Client: What surface does this minibinder cover? The target is a limonene-1,2-epoxide hydrolase domain-containing protein from Actinomycetes.

Target sequence: MIIHPGAEPQNDAERAVVGFLDDWGPGGWPHMRDCYDRWMTDDVSWENTGSPATKGKHAAMDFLTTLHDTLDMEYCTAELLNIASRGNTVLTERIDRVHTADGSVAIEIPIMGTFVVEDGKIARYADYNADSPIRERFPRHHH

Starting binder: MKEFLKEFFSGTEYAEKLLALYKEAMEEKKKAKPNSPKRKFLREILFKIFQAPTEEEGAKEAYEELNKAFKEAKKL

The predicted pose of the binder on its target:
């Protein structure tokens, strides 16, 4: 995990979020899947821009498994640019990277994320990212 | 896994078309060599299917764009 100067966690809620993000990788897929089991509450809400939210830890892990299969995601890494909190609500500015099995970056995603922490675990995880039309994101590959 | 995808894409004509496109693109991805330009483009198409709007008008626009991109990916 990369933490920019001034984005160091300053309280227990922020430390829980950074601990979760840092635990994503590079340990490989079983480690990343189990990270969700370790860090999330049983009734967690996981929200992603453009997708229906999941409710509950097992639904979140099933969606993560779908992403693993879909994107060849072996693990993720986070680059934390900014972090702030009010009580147990934590706000992050990040760049997330999806890694394939050889460690190469398949997808890099700028994200604004909101978390709610309960007793050292993630109770809400909401990621917001901008998206563009497919043509702007996927140039011609006819060569 | 299949049950999750069905819930994700149920309820409208273009949601069902996006599910069918997802299944086709997954089959093409499995055939493509790891780290190939074709496999990389298919991953991006598949990721965008999950970001598609749930409303019928938005789902239609997403399907039309992503199906066109898929046809381009198959040529790689």

Consultant: It covers a target helix running through F63, T66, T70 and L71, the neighboring strand residues A106, I107 and I109, and patches around S51, D72 and I134. Much of the contact comes from the binder's third helix. All structures and effects here are computed predictions, and none has been confirmed by experiment. Each design is compared with the baseline, meaning the best design so far.

Client: What does K40->F do in the binder's third helix?

Consultant: Predicted binding is weaker. The lysine has no stable partner on the target, and the phenylalanine only grazes target A106. Those contacts do not explain the decline. The starting binder remains the baseline.

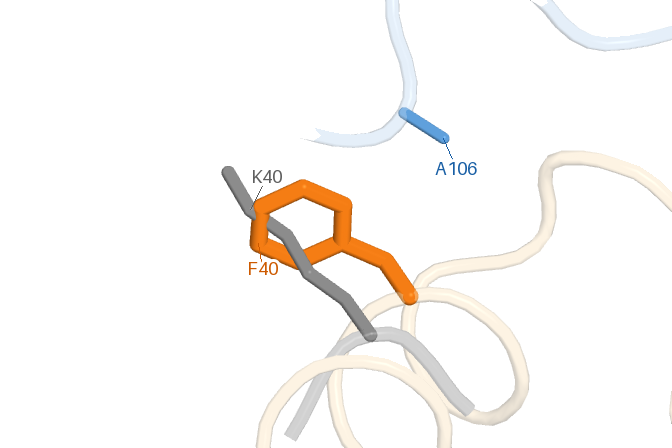
K40->F beside target A106, with the old side chain gray, the new one orange and target residues blue. Only one of the repeated predictions is pictured each time, with dashes for its possible hydrogen bonds; the discussion ignores those that don't recur across predictions.

Client: And L76->N, at the binder's C-terminus?

Consultant: Predicted affinity is essentially unchanged. Neither side chain keeps contact with the target, which probably makes the switch from nonpolar to polar unimportant to the interface. L76 stays.

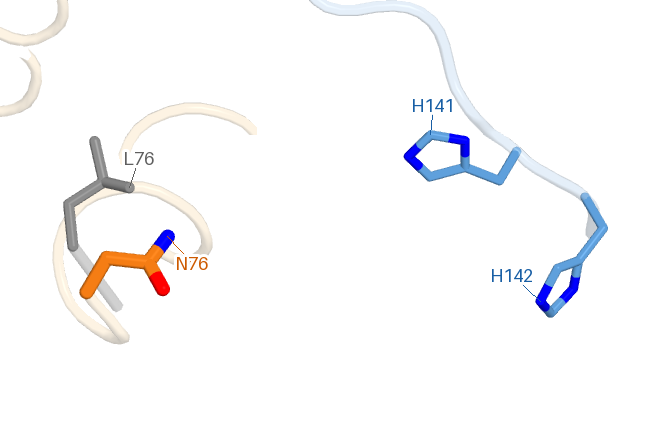
L76->N, shown with target H141 and H142.

Client: What about R43->Y with Q51->N, both in the third helix?

Consultant: This design is expected to be a far stronger binder. Binder R43 lies against target L71, D72 and A106, forming a salt bridge with D72. Tyrosine keeps those neighbors and hydrogen bonds to D72 instead, while binder R39 loses its own bridge to that aspartate. At binder position 51, either amide only skims target T49, G50 and N129.

A ring tipped with a hydroxyl plausibly suits a nonpolar patch edged by an acid, though this pair alone cannot assign credit. Both edits enter the baseline.

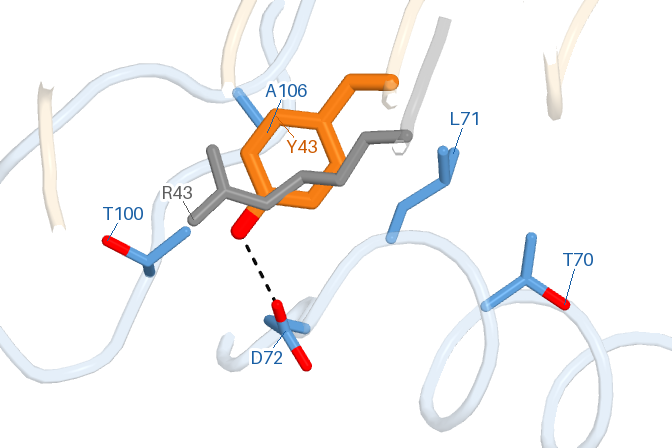
R43->Y among target T70, L71, D72, T100 and A106.

Client: How does the binder fare with M1->E and F47->I?

Consultant: Predicted affinity is far lower, so neither is kept. At the binder's N-terminus, M1 rests on target T66, whereas glutamate finds no lasting partner. In the third helix, F47 spans target L71, I107 and I109, but isoleucine reaches only L71. Binder E65 also loses its hydrogen bond to the backbone of target I134. The shorter, branched side chain may fail to bridge helix and strand, but either edit could contribute.

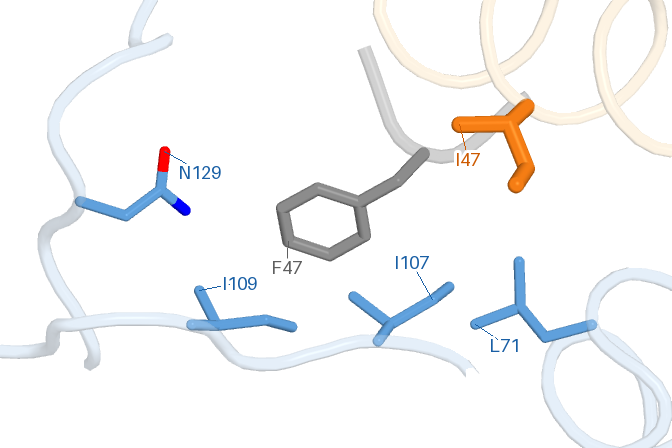
F47->I with target L71, I107, I109 and N129.

Client: What happens with F8->K in the binder's first helix?

Consultant: It is predicted to stabilize the complex, and K8 joins the baseline. Phenylalanine sits against target S51 and P52, while lysine hydrogen bonds to S51 and the backbone of G50. This loop offers oxygen atoms, which seem to reward a flexible donor. Elsewhere, binder K2 gains contact with target T66, although binder L46 leaves target T70 and binder F50 loses its backbone hydrogen bond to target S51.

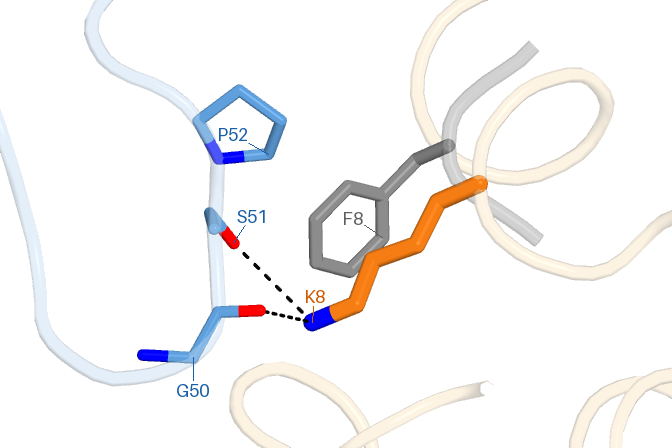
F8->K beside target G50, S51 and P52.

Client: And K2->S with F4->Y, near the binder's N-terminus?

Consultant: Predicted binding is about the same. Serine gives up the lysine's salt bridge to target D69, but stays against target T66 and adds a hydrogen bond to it. Tyrosine preserves the ring's contact with target F63 and exchanges packing against target S51 for a hydrogen bond. These trades may balance out. The baseline stands.

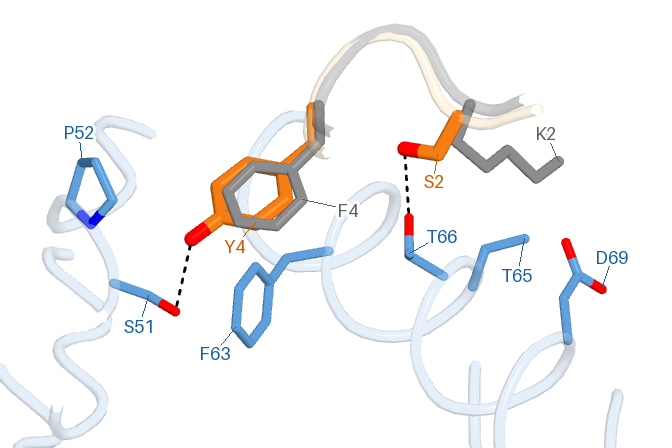
K2->S and F4->Y with target S51, F63, T66 and D69.

Client: What if N51->Q restores the binder's original glutamine?

Consultant: There is no appreciable change in predicted affinity. The longer amide hydrogen bonds to target N129, while binder K48 loses its packing against target I134. Since this reversal matters so little, R43->Y probably accounts for the large gain in the earlier pair. The baseline keeps N51.

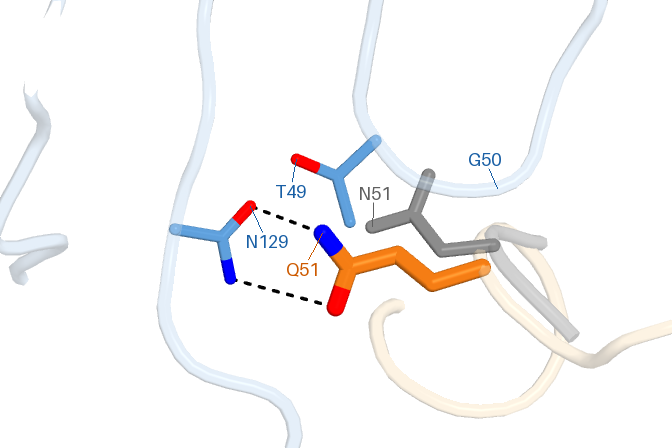
N51->Q near target T49, G50 and N129.

Client: How about K2->S together with F50->L, in the binder's third helix?

Consultant: Predicted binding is stronger, and both edits carry forward. Serine again hydrogen bonds to target T66 at the cost of the D69 salt bridge. Binder F50 contacts target F63, T66 and L67, whereas leucine settles against T70. Binder L46 also returns to target T70, and the backbone of binder F4 gains a hydrogen bond to target D62. A smaller residue at position 50 may seat the binder better along this helix, but neither edit appears alone.

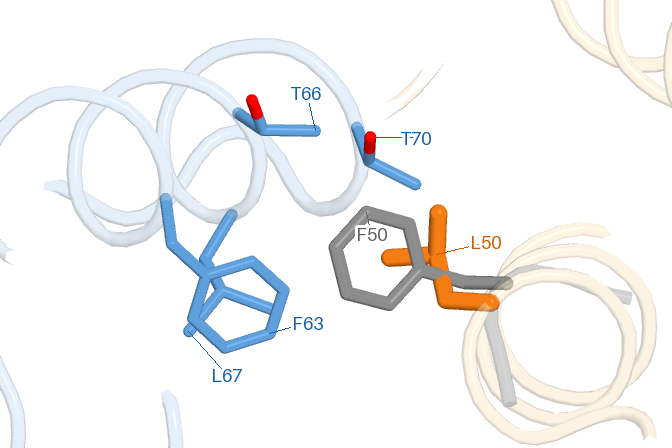
F50->L with target F63, T66, L67 and T70.

Client: What comes of P34->K in a binder loop and R39->Q in the helix after it?

Consultant: The complex is predicted to be about as stable as before. Proline merely brushes target D102, and lysine makes a hydrogen bond to target T100. Binder R39 is only marginally in touch with target D72 in this baseline, so glutamine's lack of a partner probably costs little. Neither edit is retained.

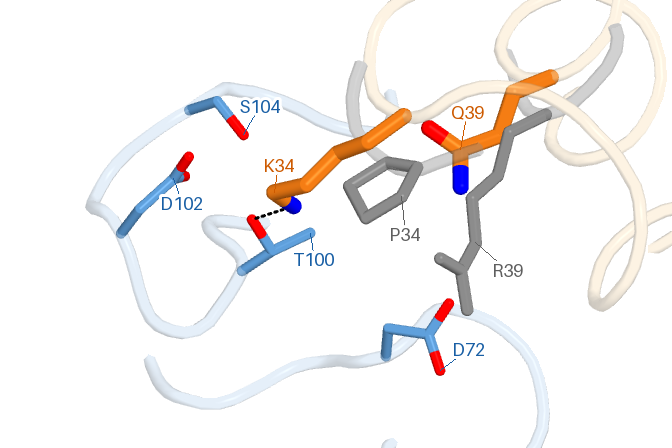
P34->K and R39->Q with target D72, T100, D102 and S104.

Client: And the binder edits F4->W and G11->N?

Consultant: This is expected to be a comparable binder, leaving the baseline as it is. Tryptophan still meets target F63 but lacks the phenylalanine's contact with target S51 and its backbone hydrogen bond to D62. Binder position 11, in a loop, holds no contact with either residue. The larger ring brings no evident benefit in this pairing.

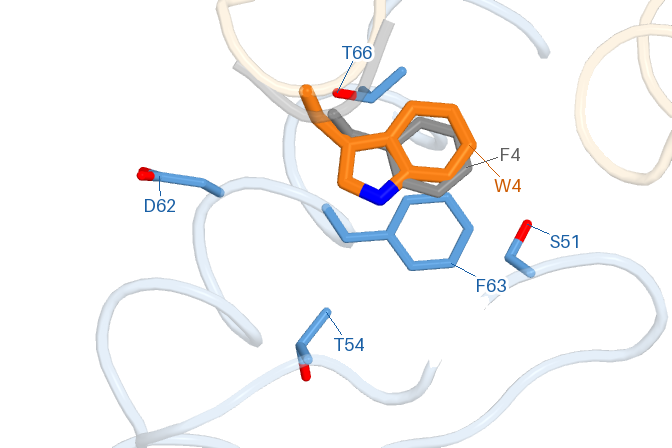
F4->W among target S51, D62, F63 and T66.

Client: What does P34->K do alongside another binder loop edit, A52->V?

Consultant: Predicted affinity stays level. This time the lysine has no consistent partner, so its earlier bond to target T100 looks unreliable, though binder N35 gains a hydrogen bond to target D102. Valine, like alanine, hardly reaches target G50. Both positions seem peripheral, and neither edit is adopted.

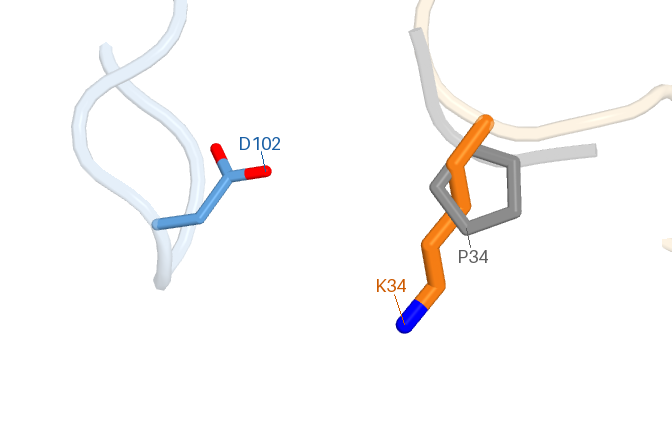
P34->K beside target D102.

Client: What about L50->D in the binder?

Consultant: It is predicted to destabilize the complex severely. Leucine's contact with target T70 disappears, and aspartate establishes nothing in its place. The losses spread: binder F4 and K8 lose hydrogen bonds to target D62 and G50 respectively, and binder K48 loses a salt bridge to target D131. A likely reason is that stripping water from a carboxylate is costly here, so the binder shifts instead. L50 stays.

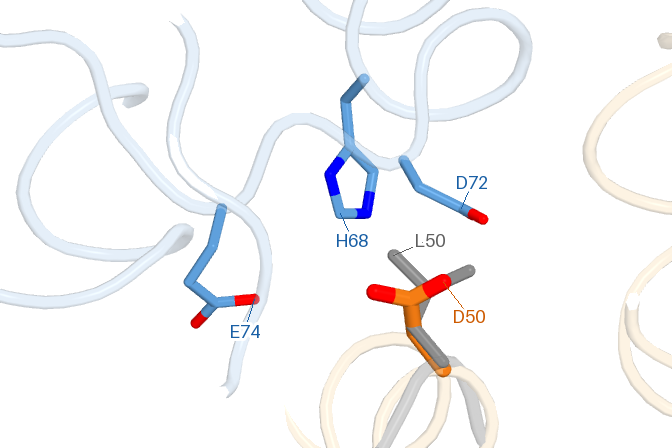
L50->D with target H68, D72 and E74, the old binder overlaid on the new pose.

Client: How does the binder respond to K8->Y with F47->L?

Consultant: It is expected to be a weaker binder, and both edits are dropped. Tyrosine leans on target S51 and P52, as the original phenylalanine does, without the lysine's hydrogen bonds. Leucine retains target L71, I107 and I109 but loses N129. Nearby, binder F4 and N51 part from target S51 and T49 respectively, while binder L50 gains target T66. The missing hydrogen bonds, the smaller side chain at 47, or both could be responsible.

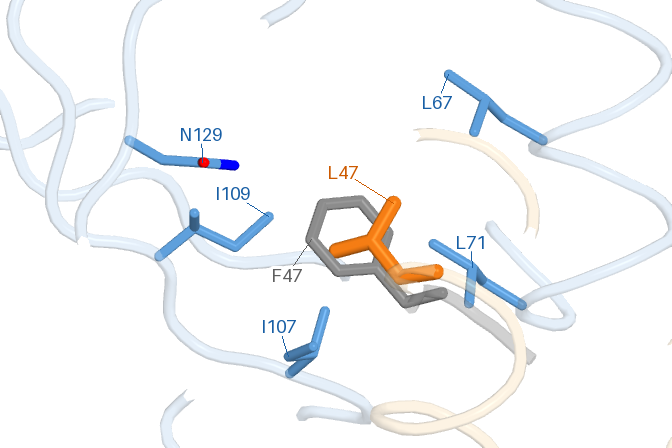
F47->L among target L67, L71, I107, I109 and N129.

Client: And L50->T in the binder?

Consultant: Predicted binding hardly moves. Threonine makes only glancing contact with target S51 and T70. Binder S2 gains packing against target T66, and binder F4 loses its backbone bond to target D62. Leucine's packing therefore seems dispensable, which suggests that aspartate's problem is its charge. The baseline retains leucine.

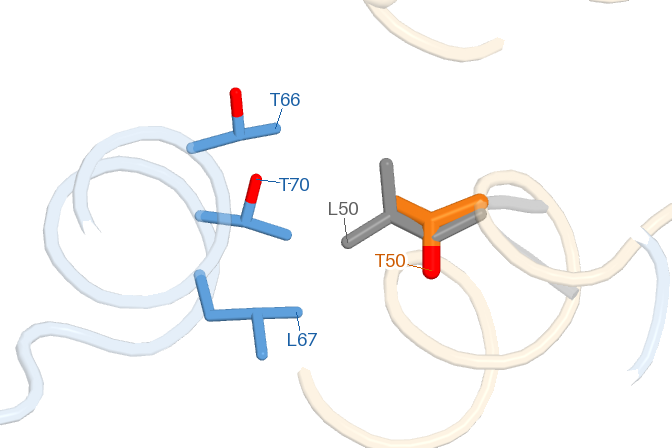
L50->T beside target T66, L67 and T70.

Client: What happens with P53->Y in a binder loop and E65->L in its fourth helix?

Consultant: Predicted affinity is similar, so neither is carried forward. Tyrosine lies more fully against target G50 than proline does. Binder E65 contacts target P133 and hydrogen bonds to the I134 backbone, whereas leucine nestles against I134, R135 and F138. Binder E61 gains a salt bridge to target R135, but binder K48 trades its bonds to target D131 and S132 for one to the A130 backbone. The new contacts apparently just offset those lost.

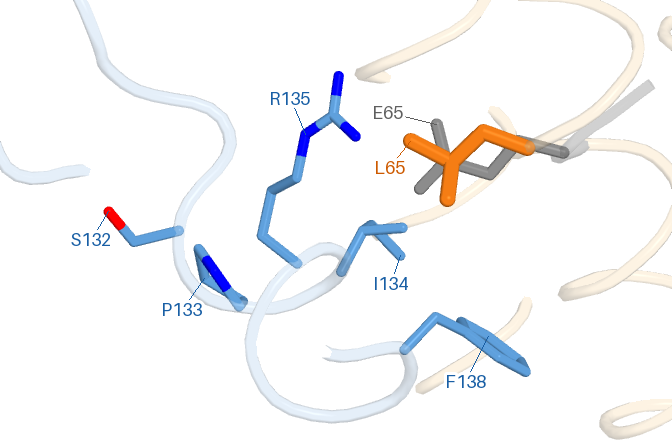
E65->L with target S132, P133, I134, R135 and F138.

Client: And L46->Y in the binder's third helix, with E65->Y?

Consultant: Predicted affinity is lower. Binder Y46 keeps leucine's contact with target T70 and extends to L71, while binder F47 loses its hold on L71. Binder Y65 preserves the glutamate's contacts and adds packing against target I134. The bulkier residue at 46 may crowd its neighbor F47, though the pair leaves the cause uncertain. The baseline is unchanged.

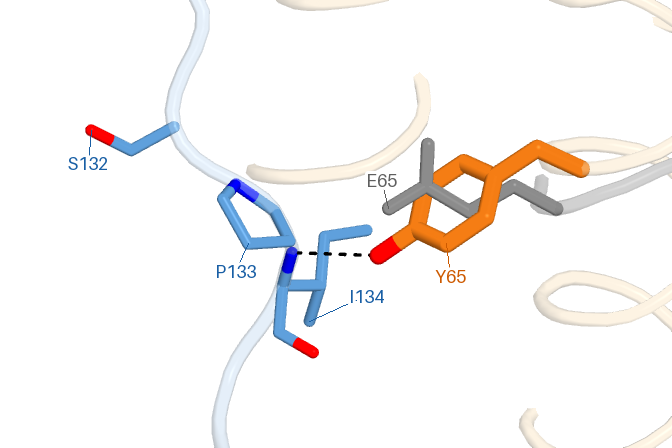
E65->Y beside target S132, P133 and I134.

Client: Which design is best overall?

Consultant: The one carrying K2->S, F8->K, R43->Y, F50->L and Q51->N. Its predicted binding is far stronger than the starting binder's, and its interface is modelled with confidence.

Final binder: MSEFLKEKFSGTEYAEKLLALYKEAMEEKKKAKPNSPKRKFLYEILFKILNAPTEEEGAKEAYEELNKAFKEAKKL

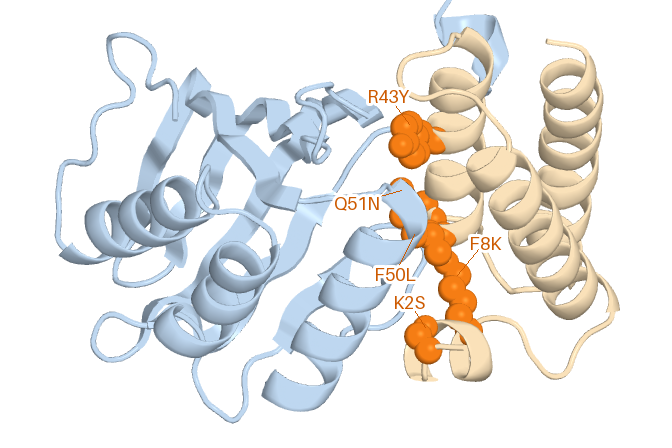
The whole final complex, with the target pale blue, the binder pale orange and side chains that differ from the start as orange spheres.

Client: So what does this target want from a binder?

Consultant: The predictions favor aromatic residues at the center of the third helix. Binder Y43 covers target L71 and A106 while hydrogen bonding to D72, and binder F47 reaches from target L71 to I107 and I109. Beside them, they favor modest, uncharged side chains facing target T70: leucine at 46, and leucine or threonine at 50.

Around that center, they favor polar partners, most clearly binder K8 for the target's G50 and S51 loop. The final model also pairs binder K29, E44 and K48 with target D72, R137 and D131 respectively, though no edit tests those positions. Binder positions 4, 34, 51 and 76 appear tolerant of the substitutions tried.

The predictions argue against aspartate at binder position 50 and phenylalanine at 40. Less certainly, because the evidence comes from paired edits, they disfavor shrinking F47 or enlarging L46.